Q: The target is parvalbumin from Colubroidea: MSMSDFLSPLDIAAAIQAFQAPGSFDHRKFFQLTGMSKKSVNQIKNIFKLLDDDENGVIEEDELPFFLQKFQPGARLLTATEMEKFMAAGDRDRDGKVGAEEFQEMVQS

The starting nanobody, numbered sequentially along its chain, is: QVQLVESGGGLVQAGGSLRLSCAASGFTGSISSMAWFRRAPGKEREFVAAIRSDDGRLFYTDSVKGRFTISRDHAKNTVSLQMNSLRPEDTAVYYCAADAPGPGTGGYKQYWGQGTRVTVSA

Co-folded model of the target and the binder:
């Protein structure tokens, strides 16, 4: 199972380029540019499994700088401000982590 | 058989121009995006430019913005890359890529051309 089972690799590459400047990342636009926002709940949850390297069911703060790299090796790190905005949008339970359901809600919001 | 065939590469002096073309054939469904990548000697393949089918949006890596223009001719099913103000660091093999929905459950299959060599001399 790979990202290309769900998302266009060329759309991913283009989305990464659109947010190459540090501080420019916007998770809502990223989900739209990659086509993720149009996927089914099950497909989004499968994408989440690809993002969850530790297979612990959550994306944690220490994983988040590498978010773009999960889609394309060699992509830049997210800045602290970008990570804070992501967590503010995705951590609805305020536990410092983003679970599969919270991620799915972020993508479809 | 699905094929992507690049043409238009060659040797050019710095400051010059080249136009690359990529002809796509054998696709049974809609091509969702087309792009150009390049590989310089001893380096990994890198993104150059892309055009999305659904909204026609254009993307460029920063080092080519303002110098390269990607365009697509839907009637001929081709994508082109106009390369102006060429620099020696643009020397690479340029690859055309396309992706389209694969058969079955909504995944994507990515197709690549054989590449065309561009050499920019100082």
């Amino acid at each position: 199972m790979s990202m290309s089972d769900f998302l266009s690799p060329l759309d991913i590459a283009a989305a990464i380029q659109a947010f190459q400047a540090p501080g420019s990342f916007d998770h809502r636009k990223f989900f739209q540019l990659t086509g993720m926002s149009k996927k089914s709940v099950n497909q989004i949850k499968n994408i989440f499994k690809l993002l969850d390297d530790d297979e612990n069911g959550v994306i944690e703060e220490d994983e988040l700088p590498f978010f773009l790299q999960k889609f394309q090796p060699g992509a830049r790190l997210l800045t602290a401000t970008e990570m804070e905005k992501f967590m503010a949008a995705g951590d609805r339970d305020r536990d410092g982590k983003v679970g599969a359901e919270e991620f799915q809600e972020m993508v479809q919001s | 058989q699905v094929q992507l065939v690049e043409s238009g590469g060659g040797l050019v002096q710095a400051g010059g121009s080249l136009r690359l073309s990529c002809a796509a054939s054998g696709f049974t469904g809609s091509i969702s995006s087309m792009a150009w990548f390049r590989r310089a000697p001893g380096k990994e393949r890198e993104f150059v430019a892309a055009i999305r089918s659904d909204d026609g949006r254009l993307f460029y890596t920063d080092s080519v913005k303002g110098r390269f223009t990607i365009s697509r001719d839907h009637a001929k099913n081709t994508v082109s890359l106009q390369m102006n103000s060429l620099r020696p660091e643009d020397t690479a093999v340029y690859y055309c890529a396309a992706d389209a929905p694969g058969p079955g459950t909504g995944g994507y299959k990515q197709y690549w051309g054989q590449g065309t060599r561009v050499t920019v001399s100082a």

A: Every structure and binding outcome here is a prediction from a modelled interface, not a measurement.

Q: Would D54L with F59W be considered an affinity-maturing change to the binder?

A: No, it erodes predicted affinity, so the starting design remains the running best. In CDR2, F59 rests against the target's A14 and L33, while D54 only grazes target K38. The candidate has no reliable binding pose. Tryptophan may be too bulky for that small nonpolar patch, though either replacement could be responsible.

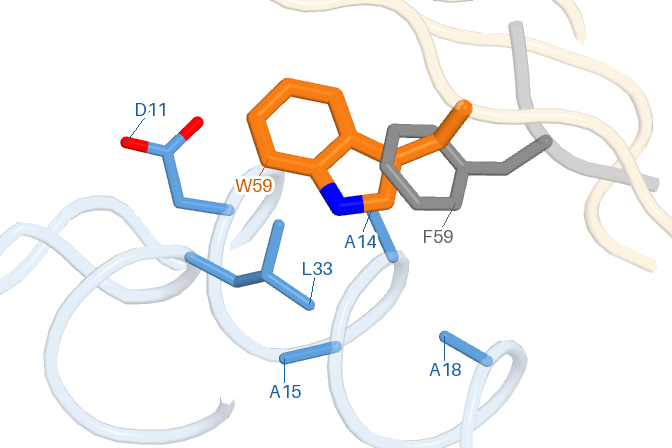
F59W near target A14 and L33, with the old side chain gray, the new one orange and target residues blue. Throughout, dashed lines are the polar contacts of just the one model drawn; the text follows the consensus of the predictions, so the two can differ.

Q: Does the S33R, G102E candidate bind less well than the running best?

A: No, it is predicted to bind far better and becomes the running best. In CDR1, S33 touches target L10 and hydrogen-bonds to target D11. Arginine keeps the L10 contact, lies against D11 and forms a salt bridge with it. Binder D99 gains contact with target P9, while binder R57 and A97 lose their packing against target L33 and L10, respectively. CDR3 position 102 has no steady contact before or after, so the charge pair is the likelier cause, although it is not isolated.

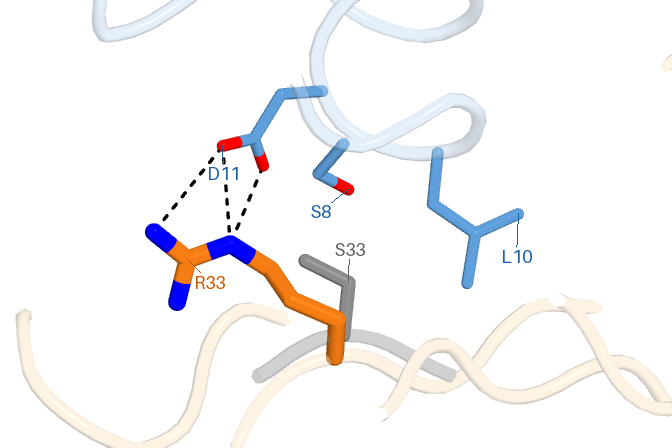
S33R beside target S8, L10 and D11.

Q: What happens to binding if we go with F59M and G106R?

A: Predicted binding gets far weaker, and no dependable pose emerges. Methionine is nonpolar but lacks the flat ring that F59 lays against target A14 and L33. G106, in CDR3, brushes target D5, F6 and K39, where arginine might be crowded or repelled by the lysine.

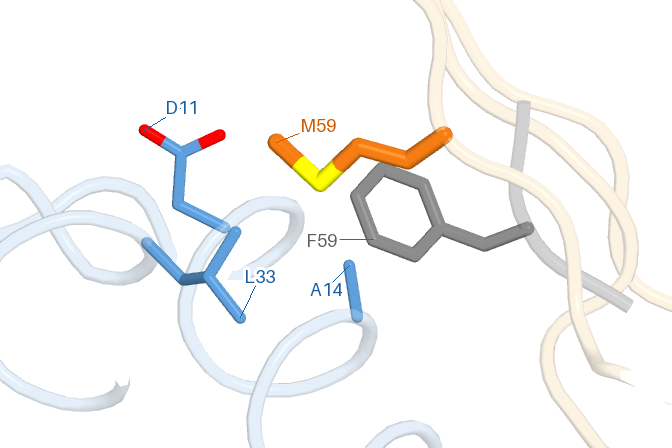
F59M with target D11, A14 and L33.

Q: Explain what F59L with T105R does to binding.

A: It greatly impairs modelled binding, leaving the binder's placement uncertain. CDR3's T105 only skims target D5, and a positive charge near that acid does not rescue the candidate. Leucine, like methionine, may cover target A14 and L33 less well than phenylalanine.

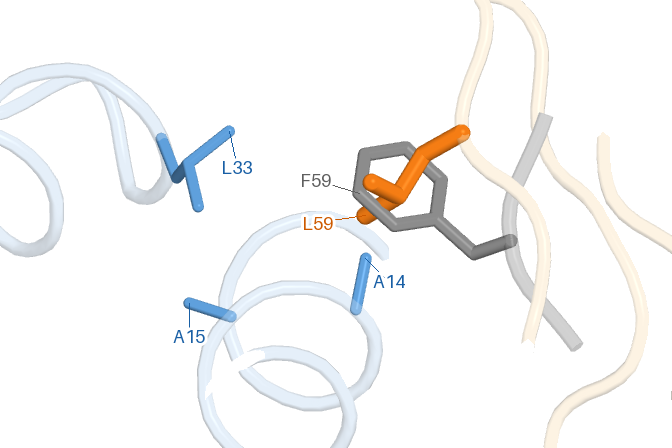
F59L with target A14, A15 and L33.

Q: Identify the impact of R33Y and A97L on binding strength.

A: Predicted strength decreases sharply, with no convincing pose. Tyrosine cannot reproduce R33's salt bridge to target D11. At the start of CDR3, A97 lightly touches target L10, and the larger leucine may crowd it.

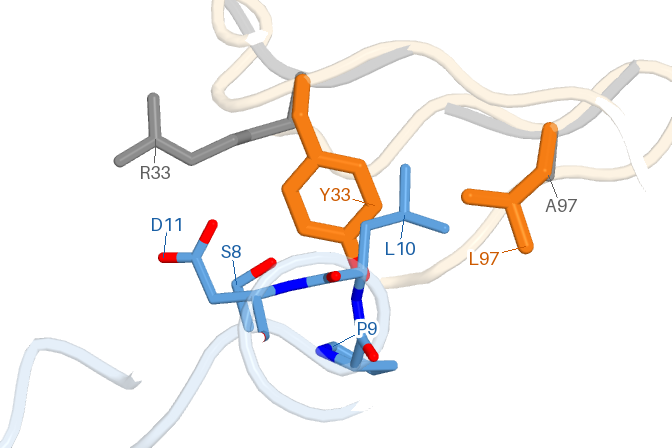
R33Y and A97L overlaid on the earlier pose, near target L10 and D11.

Q: Would A35H with G107I mature affinity?

A: No, it severely erodes predicted affinity, and the binder sits differently. In the running best, CDR1's A35 contacts target L10, and CDR3's G107 makes a backbone-to-backbone hydrogen bond with target D5. H35 instead grazes target Q69 and G74, and I107 has no steady partner. The original fit may need a small residue at one or both positions.

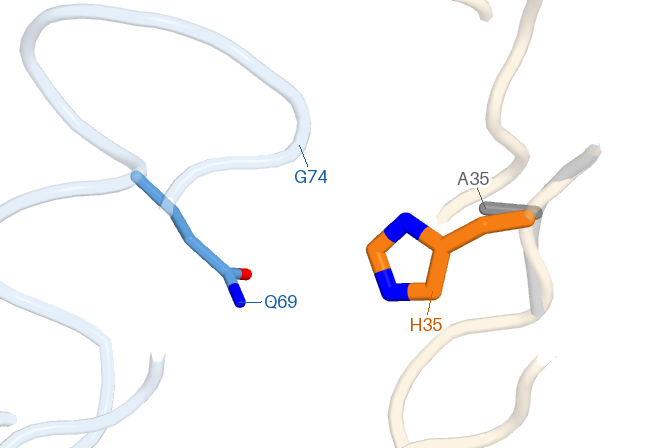
A35H near target Q69 and G74, with the old binder overlaid on the new pose.

Q: Does the G29S, L58T candidate bind less well than the running best?

A: No, it is predicted to bind better, so both replacements join S33R and G102E in the running best. Neither position 29 in CDR1 nor 58 in CDR2 steadily contacts the target, before or after. Binder R52 does gain packing against target D11. An indirect effect on loop shape is possible, but the contacts do not establish the cause.

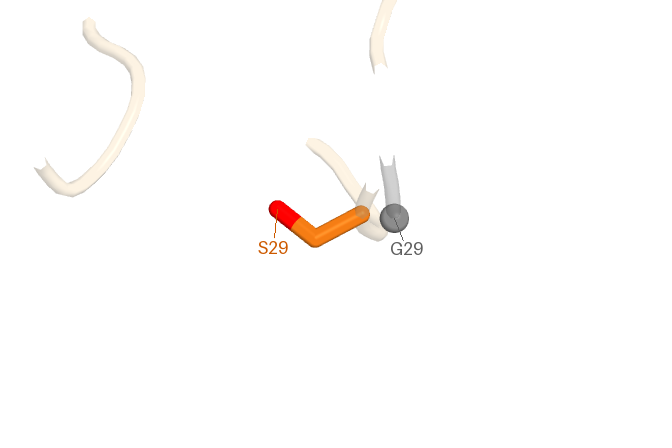
G29S, with no target residue close enough to be drawn.

Q: What happens if we go with R52H and G107D?

A: Binding is expected to get far weaker, and the pose is unresolved. CDR2's R52 forms a salt bridge with target D11, leans on target L33 and hydrogen-bonds to its backbone. Histidine is shorter and mostly neutral, so it probably cannot do all this. Aspartate at binder position 107 may also repel target D5.

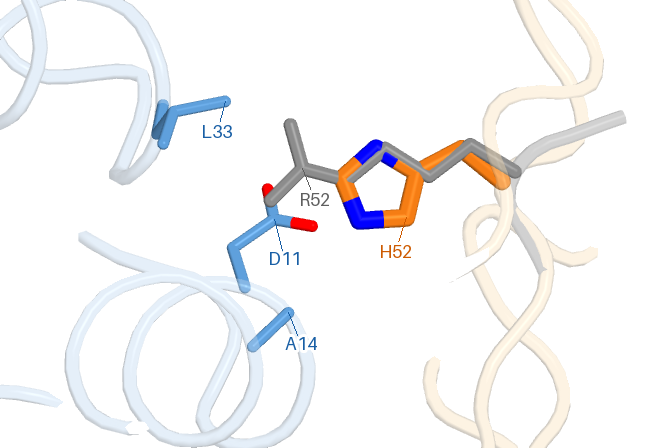
R52H overlaid on the earlier pose, near target D11, A14 and L33.

Q: Explain what R52K with D99H does to binding.

A: It strongly impairs predicted binding, with no trustworthy pose. Lysine keeps R52's charge but lacks its broad hydrogen-bonding tip. CDR3's D99 hydrogen-bonds to target S8 and the backbone of target L10, at the start of a helix. Such sites generally suit a small, negative acceptor, which histidine is not.

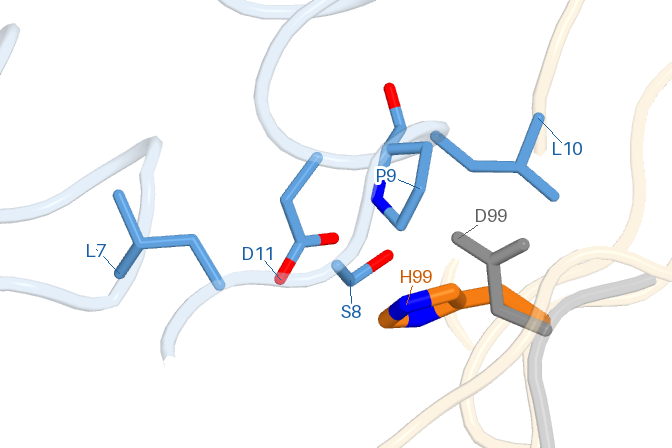
D99H overlaid on the earlier pose, near target S8, P9 and L10.

Q: Identify the impact of R52N and F59L.

A: Computed binding strength decreases greatly, and the binder finds no clear placement. Both original residues meet target L33. Losing arginine's reach and charge along with phenylalanine's ring plausibly undermines CDR2's side of the interface.

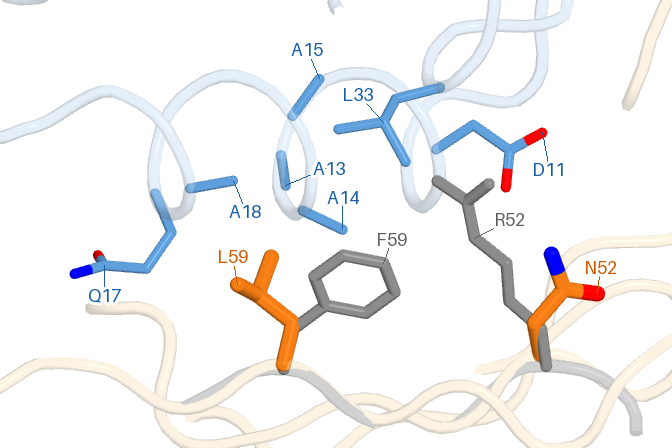
R52N and F59L overlaid on the earlier pose, near target D11, A14 and L33.

Q: Would G107M with Y108H count as affinity-maturing?

A: No, predicted affinity falls steeply, without a reliable pose. In CDR3, G107 and Y108 pair backbone to backbone with target D5 and S4, respectively, and Y108 also lies against target L7 and S8. New side chains could disturb even backbone bonds by reshaping the loop, especially where flexible glycine is lost.

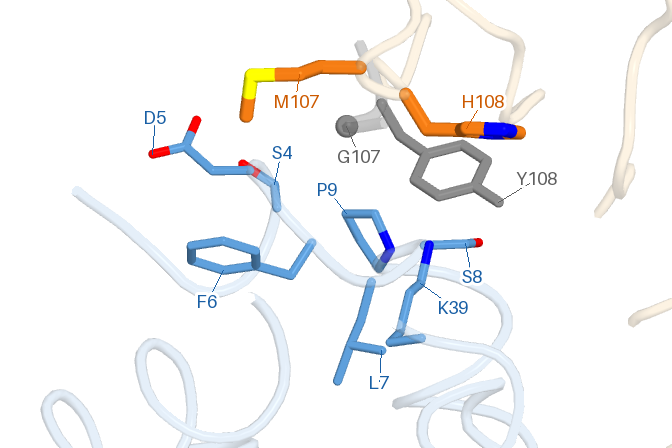
G107M and Y108H overlaid on the earlier pose, near target S4, D5, L7 and S8.

Q: Does the R57K, G107A candidate bind less well than the running best?

A: Yes, far less well in the prediction. K57, in CDR2, loses arginine's faint contact with target L33. A107 touches target D5 but lacks glycine's backbone hydrogen bond. Binder R52 also loses its packing against target D11 and its bond to the L33 backbone. Even a methyl group at 107 may disturb the fit, though R57K could contribute.

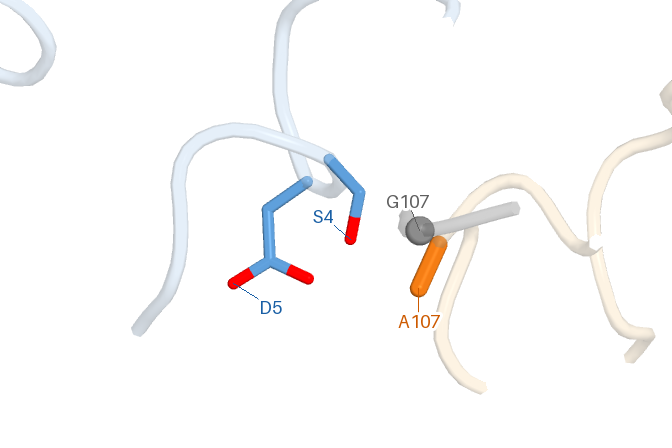
G107A near target S4 and D5, with the old binder overlaid on the new pose.

Q: What happens if we go with R33S and Q110G?

A: Modelled binding gets far weaker. S33 still touches target L10 but offers target D11 a hydrogen bond in place of a salt bridge. In CDR3, G110 loses glutamine's contact with target P9. Binder R52 gives up its own packing and salt bridge with D11 and sits near the like charge of target K38. New contacts, a salt bridge from binder D54 to K38 and binder A97 against L10, apparently do not compensate.

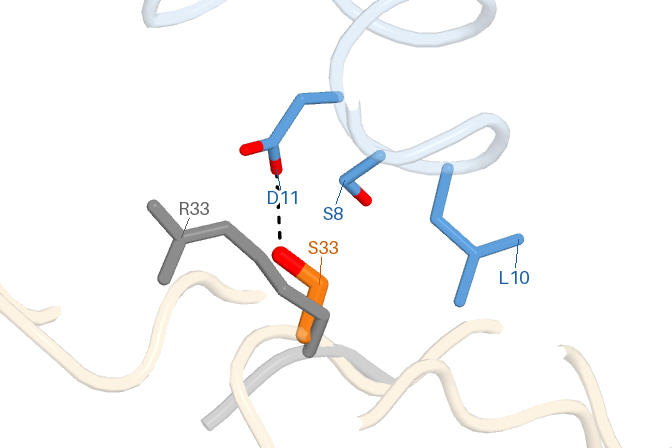
R33S beside target S8, L10 and D11.

Q: Explain what R52H with F59I does to binding.

A: It badly impairs predicted binding, and no pose is well supported. Histidine probably forfeits the charge pairing with target D11, while branched isoleucine may fit target A14 and L33 less well than a flat ring.

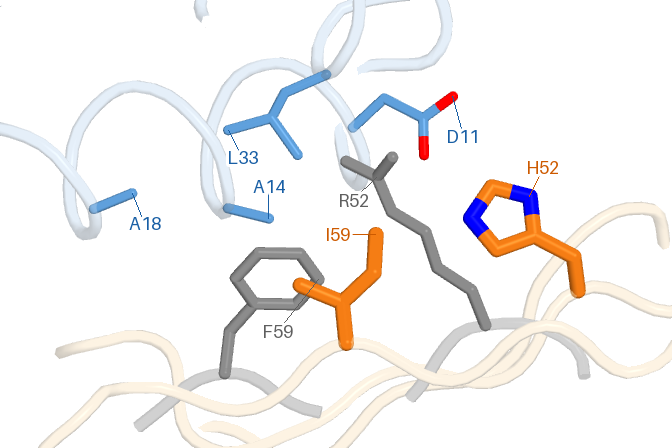
R52H and F59I with target D11, A14 and L33.

Q: Identify the impact of R33Y and Y108S.

A: Expected binding strength decreases sharply, leaving the pose in doubt. R33Y removes a positive partner for target D11, and serine at 108 offers much less surface to target L7 and S8. Either loss could matter.

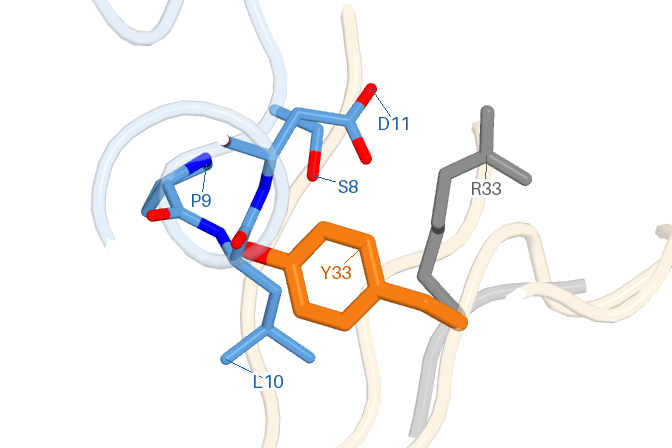
R33Y overlaid on the earlier pose, near target L10 and D11.

Q: Would D99R with Y108F mature affinity?

A: No, it greatly erodes computed affinity, with no settled pose. Y108F removes only a hydroxyl, whereas D99R puts a long, positive donor where a short acceptor meets target S8 and the L10 backbone. The charge reversal seems the likelier cause, but the two are not separated.

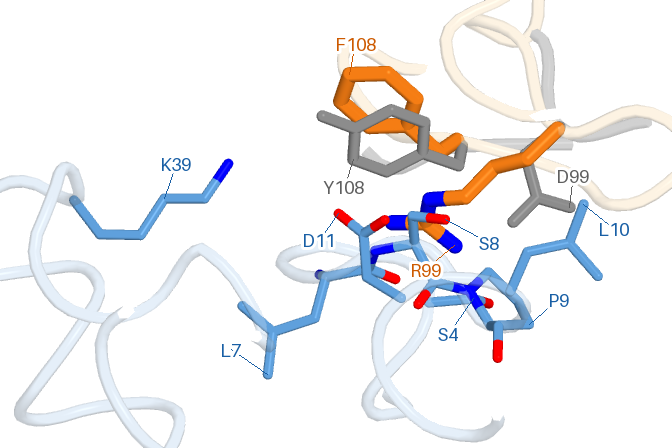
D99R and Y108F overlaid on the earlier pose, near target S4, L7, S8 and L10.

Q: Does the R33W, R57M candidate bind less well than the running best?

A: Yes, it is predicted to bind far less well and cannot be placed with confidence. Binder R57 only brushes target L33, so suspicion falls mainly on tryptophan, which brings bulk beside target L10 and no charge for target D11.

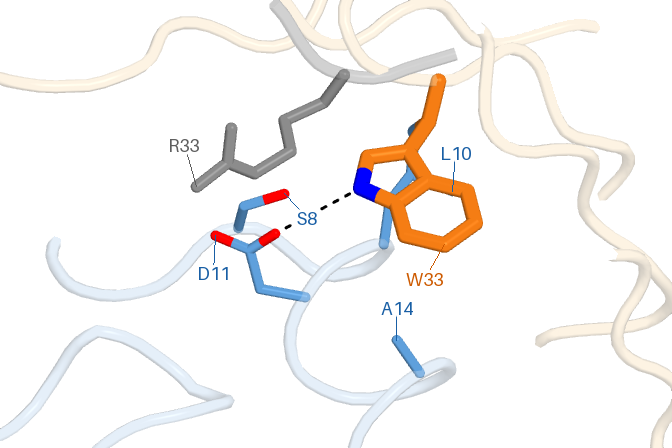
R33W with target S8, L10, D11 and A14.

Q: What happens if we go with D99N and G107N?

A: Predicted binding gets far weaker, again without a dependable pose. N99 keeps aspartate's size but loses its charge, which may weaken the hydrogen bonds to target S8 and L10. N107 could equally disrupt the backbone pairing with target D5.

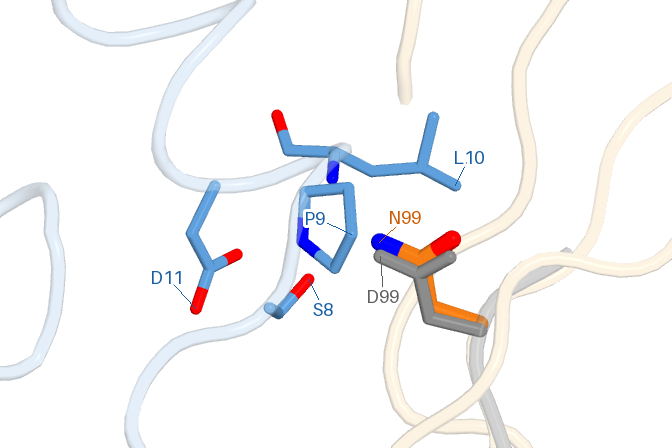
D99N overlaid on the earlier pose, near target S8, P9 and L10.

Q: Which design is best overall?

A: The one carrying G29S, S33R, L58T and G102E. It is predicted to bind far better than the start, with moderate confidence in its modelled interface: QVQLVESGGGLVQAGGSLRLSCAASGFTSSISRMAWFRRAPGKEREFVAAIRSDDGRTFYTDSVKGRFTISRDHAKNTVSLQMNSLRPEDTAVYYCAADAPEPGTGGYKQYWGQGTRVTVSA

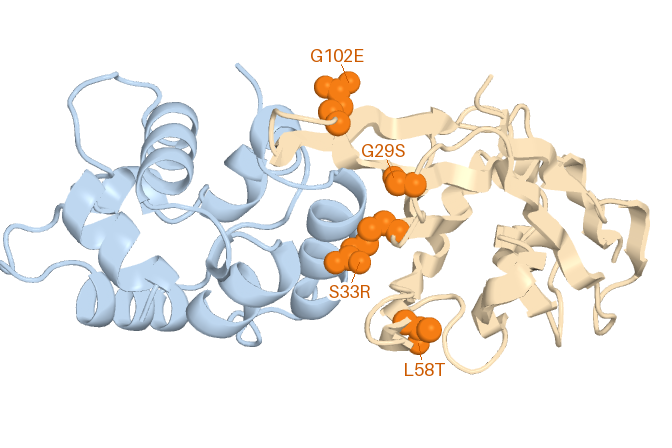
The final complex, with the target pale blue, the binder pale orange and side chains that differ from the start as orange spheres.

Q: What does this target want from a binder?

A: The predictions favor arginines at binder positions 33 and 52, both pairing with target D11, with R52 also reaching the backbone of target L33. Nonpolar contacts surround them: binder A35 and F37 meet target L10, binder F47 covers target A13, A14 and Q17, and binder F59 spans target A14 and L33.

In CDR3, they favor aspartate at 99 for target S8 and the L10 backbone, and glycine at 107 and tyrosine at 108 for backbone pairing with target D5 and S4. Binder G106 adds a backbone hydrogen bond to target K39, and binder Q110 contacts target P9.

They disfavor candidates that replace either arginine, alter D99 or F59, or enlarge A35 or G107, even with chemically similar residues. Because the replacements come in pairs, each single-position preference remains an inference.